# Fitting a minibinder to a DUF1318 domain-containing protein

A surface that mixes hydrophobic groups with lysines and arginines poses a chemical problem: a binder must cover the oily parts while leaving the charges with partners or access to water. The target here, a DUF1318 domain-containing protein from Sphingomonadales, presents such a surface on its helices.

Target sequence: MIRFIKKSCFQSLSRTAFALGLTLATAAGAQGGDDILQSGLANGVIGEKIDGYMGFAKSPSSSIKASVDALNIKRRAAYTAEAAKRGVTVEEWAVAVGCKTLASRVQDGQFYALADGKWQKKSGPIALPSTCG

Starting minibinder, 77 residues: NNNGEMSEFEQKYEGMFAKMEMNDWAENLRTAPETLSESDLRAMLADIEMLMGAFPDDEELQQVFKDVAAMVEKELQ

Modelled complex:
């Protein structure tokens, strides 16, 4: 059921929100911010961490750093709200999200980090720790 | 499982990110609506309708979708 229905300033992946969480960041409220994040992912400067937050695999530009910081603030707020509904800590929910993100949303060639903090380039399925379930 | 529906976790995972996106859209509509063309606004409505269909049982999220759709419709008038 994945489709590219429209190409606009929002980027094509908002139509697949239930399949690709990283691409839910549209240009609607973040003109250029989504493009900056996509560039950082493509160039291996930023990547997903298993703790549920975006991190820096390489030294970022100021614009990439600002975009990642803004994204992580929004993610923490969302994790806090959902964690409260579930009766778990923000950290526990964020790791559950991080596990899923690494399993389903990180693409080959993008960087990710497990709990040891070492950046790795994805090539095929990520070997997730048993704590991911 | 894969029998035509997302698991409860997958629904909450995807729904959480959809809600984050709707919050971003609502903020843009409040603070800088002039940056959105008519075609942008119509694409936003189409996306919201698709999202409403994807999360039929999440009443909280349905209300978020309805609220943002109303904001978009107001800008189109």
């Amino acid at each position: 059921m994945i489709r590219f229905i429209k190409k606009s300033c929002f980027q094509s992946l908002s139509r697949t929100a239930f399949a690709l969480g990283l691409t839910l960041a549209t240009a609607a409220g973040a003109q250029g911010g989504d493009d900056i994040l996509q560039s950082g992912l493509a160039n291996g400067v930023i990547g997903e961490k298993i703790d549920g937050y975006m991190g820096f695999a390489k030294s970022p530009s100021s614009s990439i750093k600002a975009s990642v910081d803004a994204l992580n603030i929004k993610r923490r707020a969302a994790y806090t709200a959902e964690a409260a509904k579930r009766g778990v800590t923000v950290e526990e929910w964020a790791v559950a999200v991080g596990c899923k993100t690494l399993a389903s949303r990180v693409q080959d060639g993008q960087f990710y980090a497990l709990a040891d903090g070492k950046w790795q380039k994805k090539s095929g399925p990520i070997a997730l720790p048993s704590t991911c379930g | 499982n894969n029998n035509g529906e997302m698991s409860e976790f997958e629904q909450k995972y995807e729904g959480m990110f959809a809600k984050m996106e709707m919050n971003d859209w609502a903020e843009n509509l409040r603070t800088a609506p002039e940056t959105l063309s008519e075609s942008d606004l119509r694409a936003m409505l189409a996306d919201i309708e698709m999202l409403m269909g994807a999360f039929p049982d999440d009443e909280e999220l349905q209300q978020v979708f309805k609220d943002v759709a109303a904001m978009v419709e107001k800008e189109l008038q």

All structures and outcomes here come from computation, not from experiment.

At the start, the binder's first helix lies against target residues including Y79, W93, V97, K100 and R105, while its second touches the target's N-terminal region. Each trial modifies the best design so far, the incumbent, and is compared with it.

## M16W

How would M16W change the interaction with the target? It is predicted to weaken it greatly. Binder M16, in the first helix, nestles against target A78, Y79 and V97. The variant cannot be placed reliably, perhaps because a rigid double ring does not fit where a flexible chain does. M16 stays.

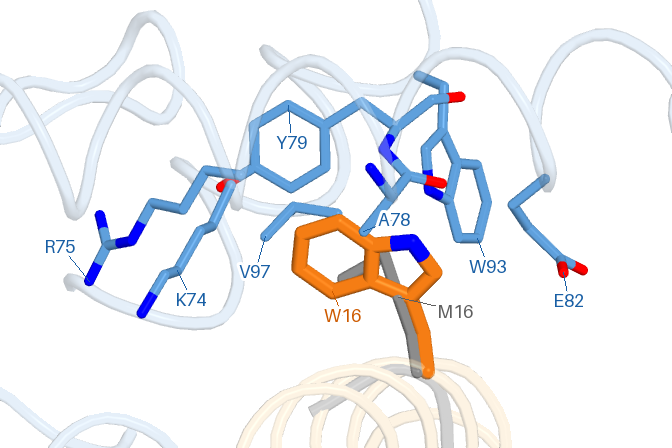
M16W overlaid on the incumbent's pose near target A78, Y79 and V97, with the old side chain gray, the new one orange and target residues blue. In every panel, a dashed line is a polar contact in that particular model; some don't hold up in repeat predictions, and the text doesn't count them.

## F9L

Consider F9L. Does it raise, lower or preserve binding? It lowers predicted binding. Binder F9, early in the first helix, rests against target W93, A96 and K100. Leucine gives no dependable binding geometry, suggesting that this patch needs a broad ring as well as hydrophobicity. F9 is retained.

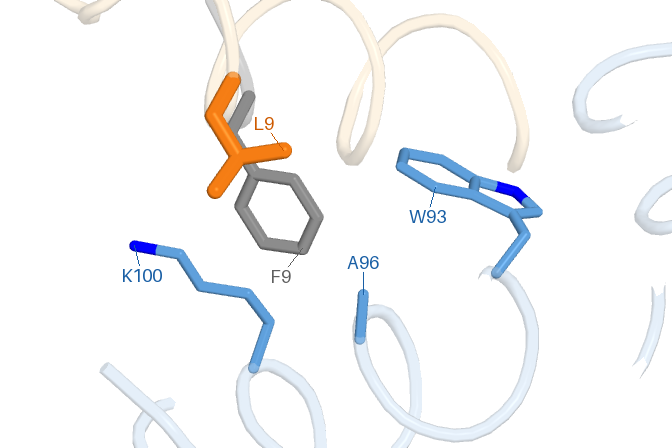
F9L beside target W93, A96 and K100.

## E10D/F17M

Is E10D/F17M a stronger or weaker binder than the incumbent? Neither, it is predicted to be about on par. In the first helix, the shorter D10 keeps the salt bridge to target K100, while residue 17 trades target G21 and V97 for T23 and R105. The binder shifts, with gains and losses elsewhere that may cancel. Neither substitution is kept.

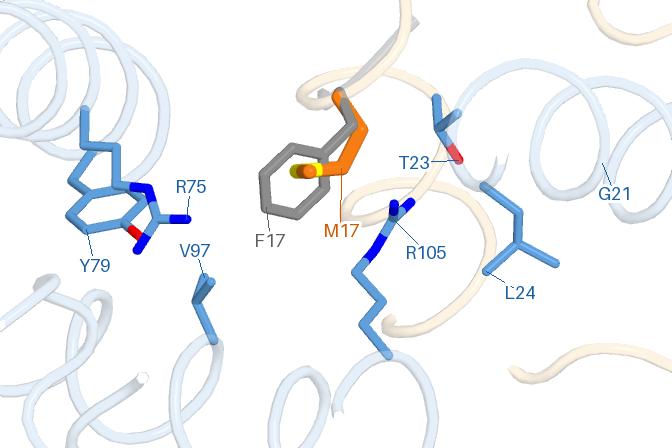
F17M among target G21, T23, V97 and R105.

## F17Y

Is it true that F17Y would leave binding unaffected? No, computed binding drops sharply. Tyrosine adds just a hydroxyl to the ring touching target G21 and V97, yet no convincing complex forms. That polar group may be costly to bury here, and the incumbent stands.

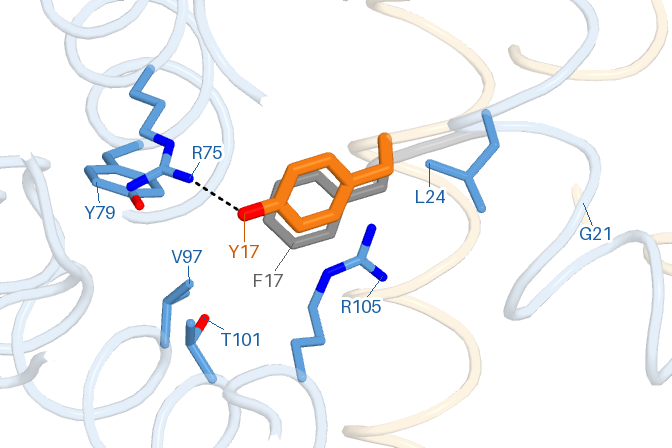
F17Y with target G21, V97 and R105.

## E10D/D47R

Does E10D/D47R leave binding unchanged? No, predicted binding goes up. Binder D10 preserves the salt bridge to target K100. In the second helix, D47 gives up a hydrogen bond to target S14, and the arginine only grazes target G21 as the binder shifts. These contacts do not explain the gain, and neither substitution can take sole credit. Both enter the new incumbent.

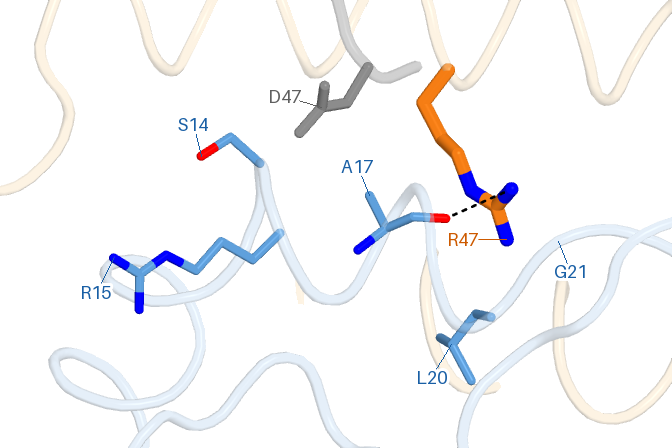
D47R near target S14, R15 and G21.

## N28Q/D58S

How would N28Q/D58S change the interaction? It would weaken it severely, according to the prediction. In this incumbent, neither first-helix N28 nor loop residue D58 holds a lasting contact with the target, and nor do their replacements. The binder moves, but the contacts leave the loss unexplained. The pair is dropped.

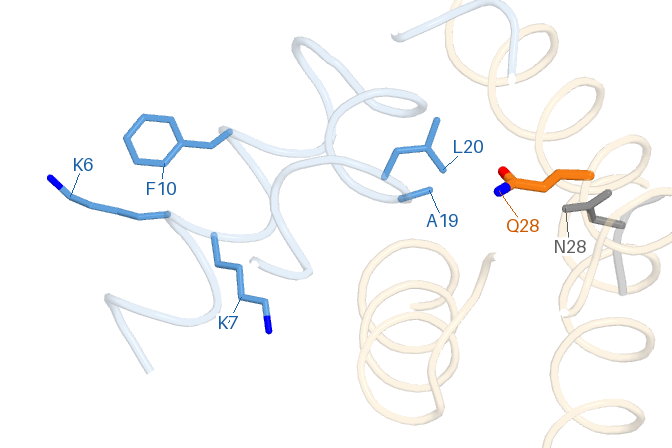
N28Q with target K6, K7 and F10.

## Y13W

Does Y13W raise, lower or preserve binding? It lowers modelled binding greatly. Binder Y13, in the first helix, lies against target V97, K100, T101 and R105, hydrogen-bonding to the last two. Tryptophan is larger and lacks the hydroxyl, either of which could explain why the variant finds no reliable placement. Y13 stays.

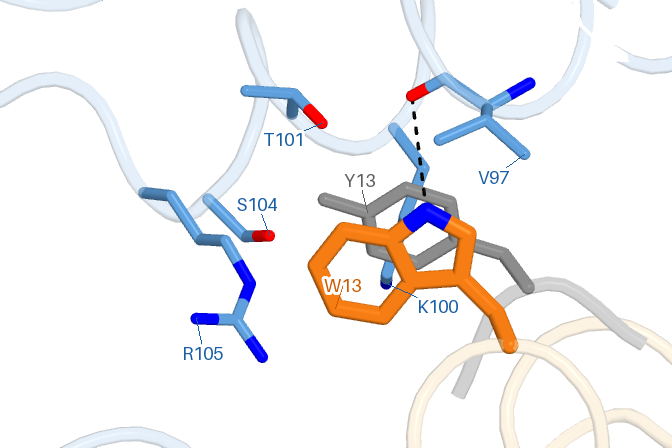
Y13W among target V97, K100, T101 and R105.

## F17Y alongside D10 and R47

Is F17Y stronger or weaker than the incumbent that now carries D10 and R47? It is predicted to be weaker. Binder F17 here touches target V97 and R105, whereas tyrosine keeps only R105 in a shifted complex. The hydroxyl again seems ill suited to this partly hydrophobic spot, so F17 remains.

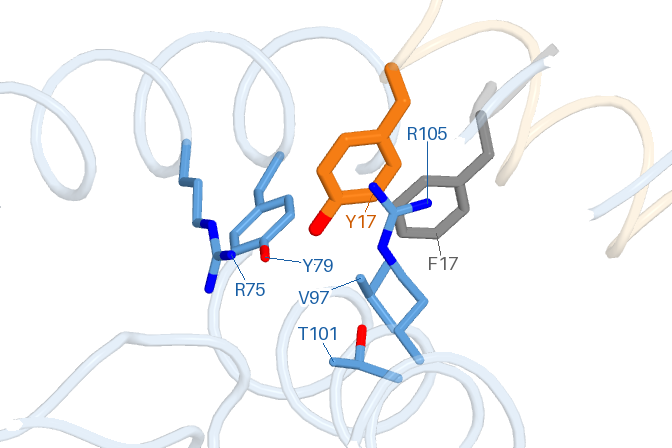
F17Y near target V97, T101 and R105.

## M6E

Would M6E leave binding unaffected? Yes, predicted binding is essentially the same. Binder residue 6 sits in a loop before the first helix, and neither side chain engages the target persistently. Although the binder shifts, the added charge probably stays in water. The incumbent keeps M6.

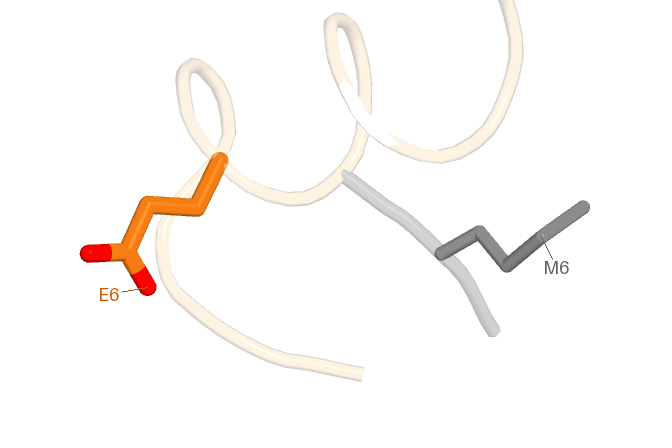
M6E with the old binder overlaid on the new pose and no target residue near enough to draw.

## F17Q

Does F17Q leave binding unchanged? No, computed binding falls steeply. A polar amide replaces the binder ring that meets target V97 and R105, and no trustworthy complex emerges. As with tyrosine, the likely lesson is that this position prefers a nonpolar side chain. F17 stays.

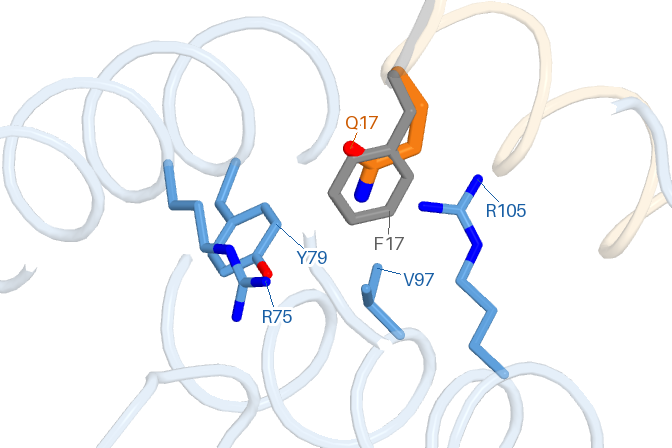
F17Q overlaid on the incumbent's pose beside target Y79, V97 and R105.

## Y13F

How would Y13F change the interaction? It is expected to weaken it. The ring still touches the same target residues, but the hydrogen bonds to T101 and R105 disappear. The binder also shifts, and its M20 loses target K74. Since only the hydroxyl is removed, its bonds probably help seat the helix. Y13 is retained.

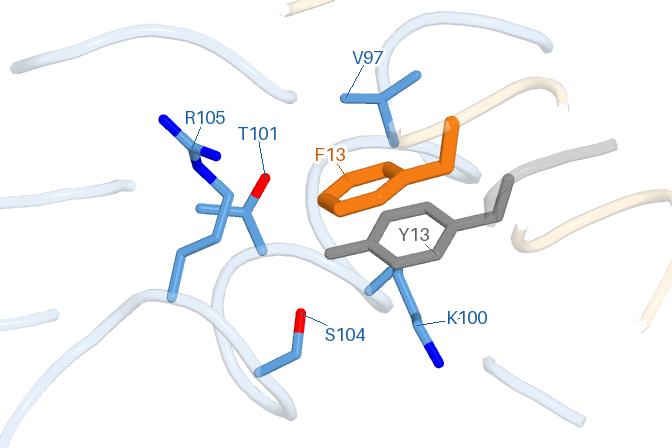
Y13F beside target V97, T101 and R105.

## F17I/E21A

Consider F17I/E21A. Does it raise, lower or preserve binding? It lowers predicted binding sharply. Binder I17 keeps target R105 but loses V97. One turn along, A21 meets target L24, where E21 only brushed target L13. Isoleucine's branching near the backbone may suit the helix poorly, but either substitution could be responsible. Both are discarded.

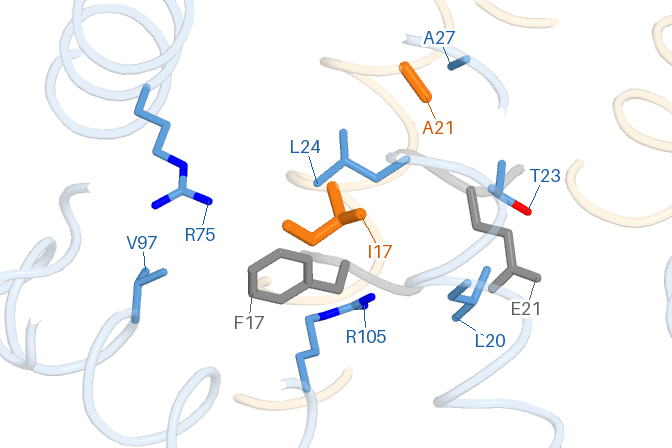
F17I/E21A with target L24, V97 and R105.

## E27R

Is the E27R variant stronger or weaker than the incumbent? It is modelled as far weaker. Binder E27, late in the first helix, has no stable target partner, so its contacts cannot explain why the variant's placement becomes uncertain. Reversing the charge may repel nearby target lysines such as K74. E27 stays.

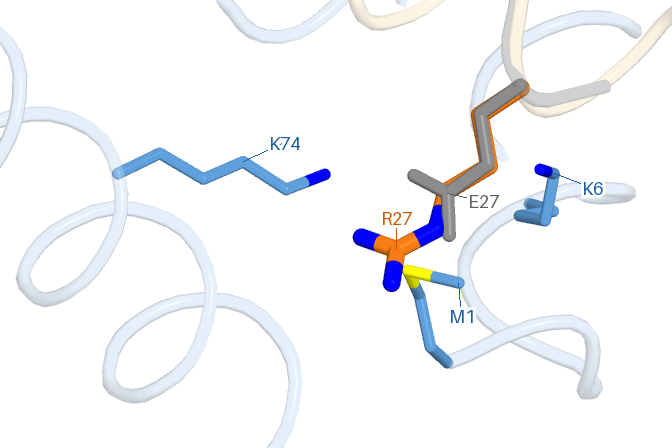
E27R overlaid on the incumbent's pose near target M1, K6 and K74.

## K12E/F17M

Is it true that K12E/F17M would leave binding unaffected? Yes, essentially, in the prediction. First-helix K12 only skims target E82, R86 and W93, whereas E12 forms a salt bridge with R86. Binder M17 keeps target R105 but loses V97. A gain may offset a loss, or both may matter little. Neither is carried forward.

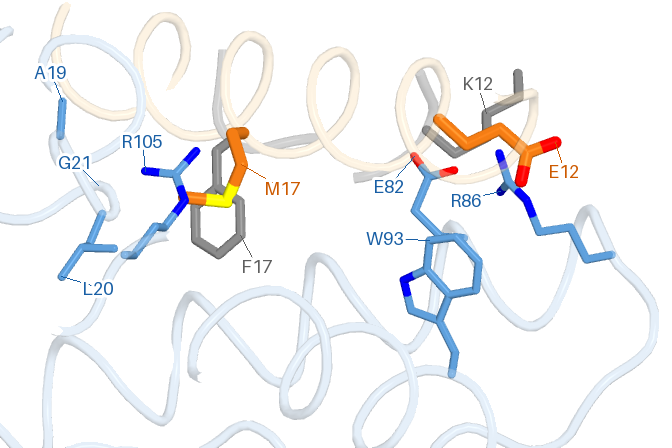
K12E/F17M among target E82, R86, W93 and R105.

## R47F

Does R47F leave binding unchanged? No, modelled binding goes up. Where the second-helix arginine hardly reaches target G21, phenylalanine settles against target F10 and L13, plausibly burying hydrophobic surface. As the binder shifts, its E8 gains a salt bridge to target R86 and its E14 loses one to target R105. F47 joins the incumbent.

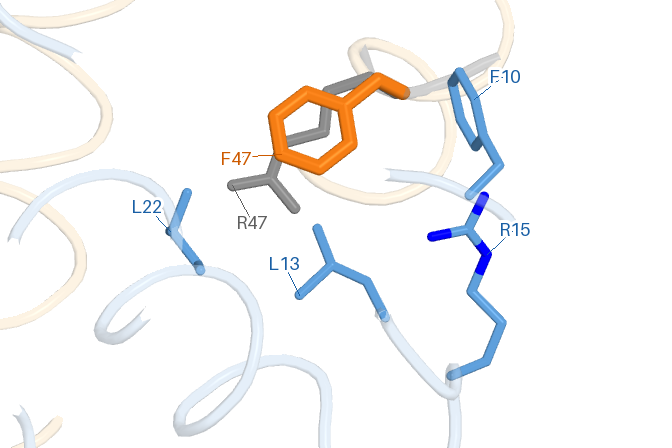
R47F near target F10, L13 and L22, with the old binder overlaid on the new pose.

## D40E

How would D40E change the interaction? It likely would not, by the prediction. Second-helix D40 makes glancing contact with target K6, and the longer glutamate reaches target I2. The charge is conserved and the new contact seems to add little, so D40 remains.

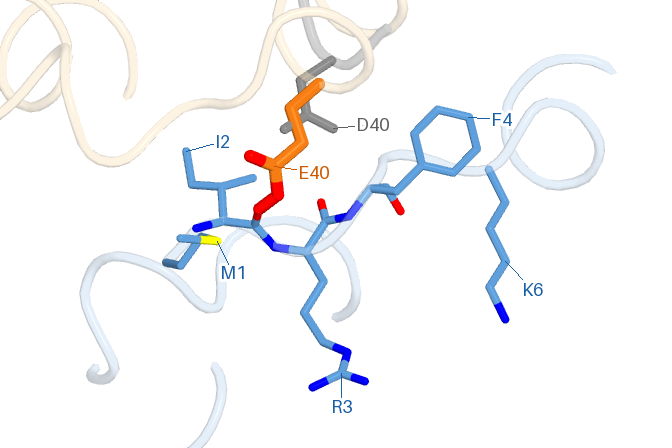
D40E beside target I2, R3 and K6.

## D10Q/M20W

Does D10Q/M20W raise, lower or preserve binding? It greatly lowers computed binding. In the first helix, D10 pairs with target K100, and M20 fits against target K74, R75 and A78. The variant has no dependable placement, which could reflect the lost charge, the added bulk or both. The incumbent stands.

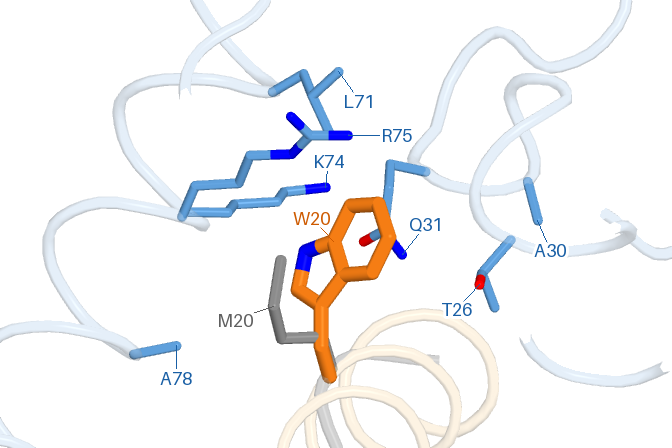
M20W overlaid on the incumbent's pose near target K74, R75 and A78.

## T35D

Is T35D a stronger or weaker binder than the incumbent? Neither, its predicted binding is about equal. This binder loop position has no sustained target contact before or after, so the new carboxylate probably faces solvent. T35 stays.

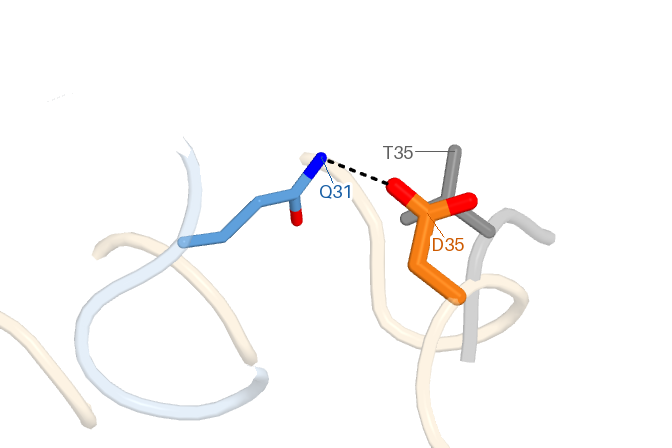
T35D with target Q31.

## K12A

Would K12A leave binding unaffected? No, binding is predicted to rise. Binder K12 only brushes target E82, R86 and W93, while alanine sits against W93. Removing a long, positive chain near R86 may let the helix settle better. Binder E14 regains its salt bridge to target R105 and binder M16 reaches target E82, though binder E8 loses target R86. A12 is kept.

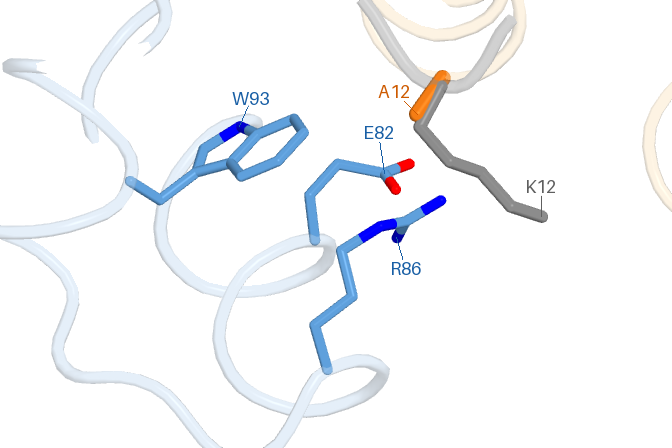
K12A beside target E82, R86 and W93.

## What this target wants

The best design overall carries E10D/K12A/D47F. It is predicted to bind far better than the start, with a confidently modelled interface.

Final sequence: NNNGEMSEFDQAYEGMFAKMEMNDWAENLRTAPETLSESDLRAMLAFIEMLMGAFPDDEELQQVFKDVAAMVEKELQ

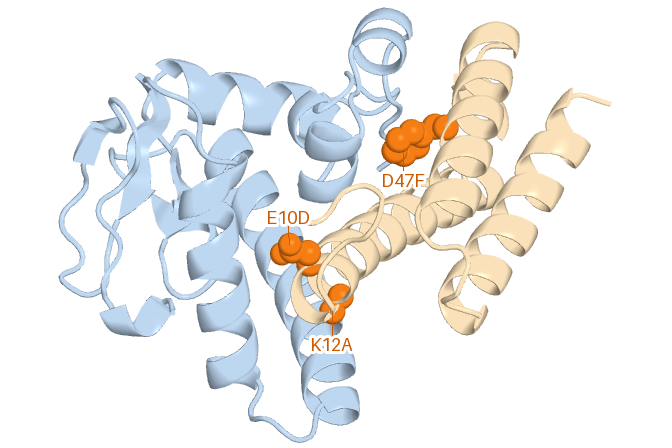
The whole final complex, with the target pale blue, the binder pale orange and side chains that differ from the start as orange spheres.

The predictions favor a first helix with a closely fitted hydrophobic face: aromatic F9 and small A12 against target W93, Y13 hydrogen-bonding to target T101 and R105, and flexible M16 and M20 around target A78. Binder position 17 suits phenylalanine, with methionine tolerated in the pairs tried.

Around this face, binder acids D10, E14, D24 and E60 pair with target K100, R105, K74 and K85, respectively. On the second helix, the predictions favor a hydrophobic ring at 47. In the final complex it touches target L22, while binder M50, L51 and A54 cover target F18.

They disfavor tryptophan at binder positions 13 and 16, leucine at 9, loss of the Y13 hydroxyl, polar groups at 17 and arginine at 27. N28Q/D58S, F17I/E21A and D10Q/M20W are also best avoided, though the blame within each pair is unresolved.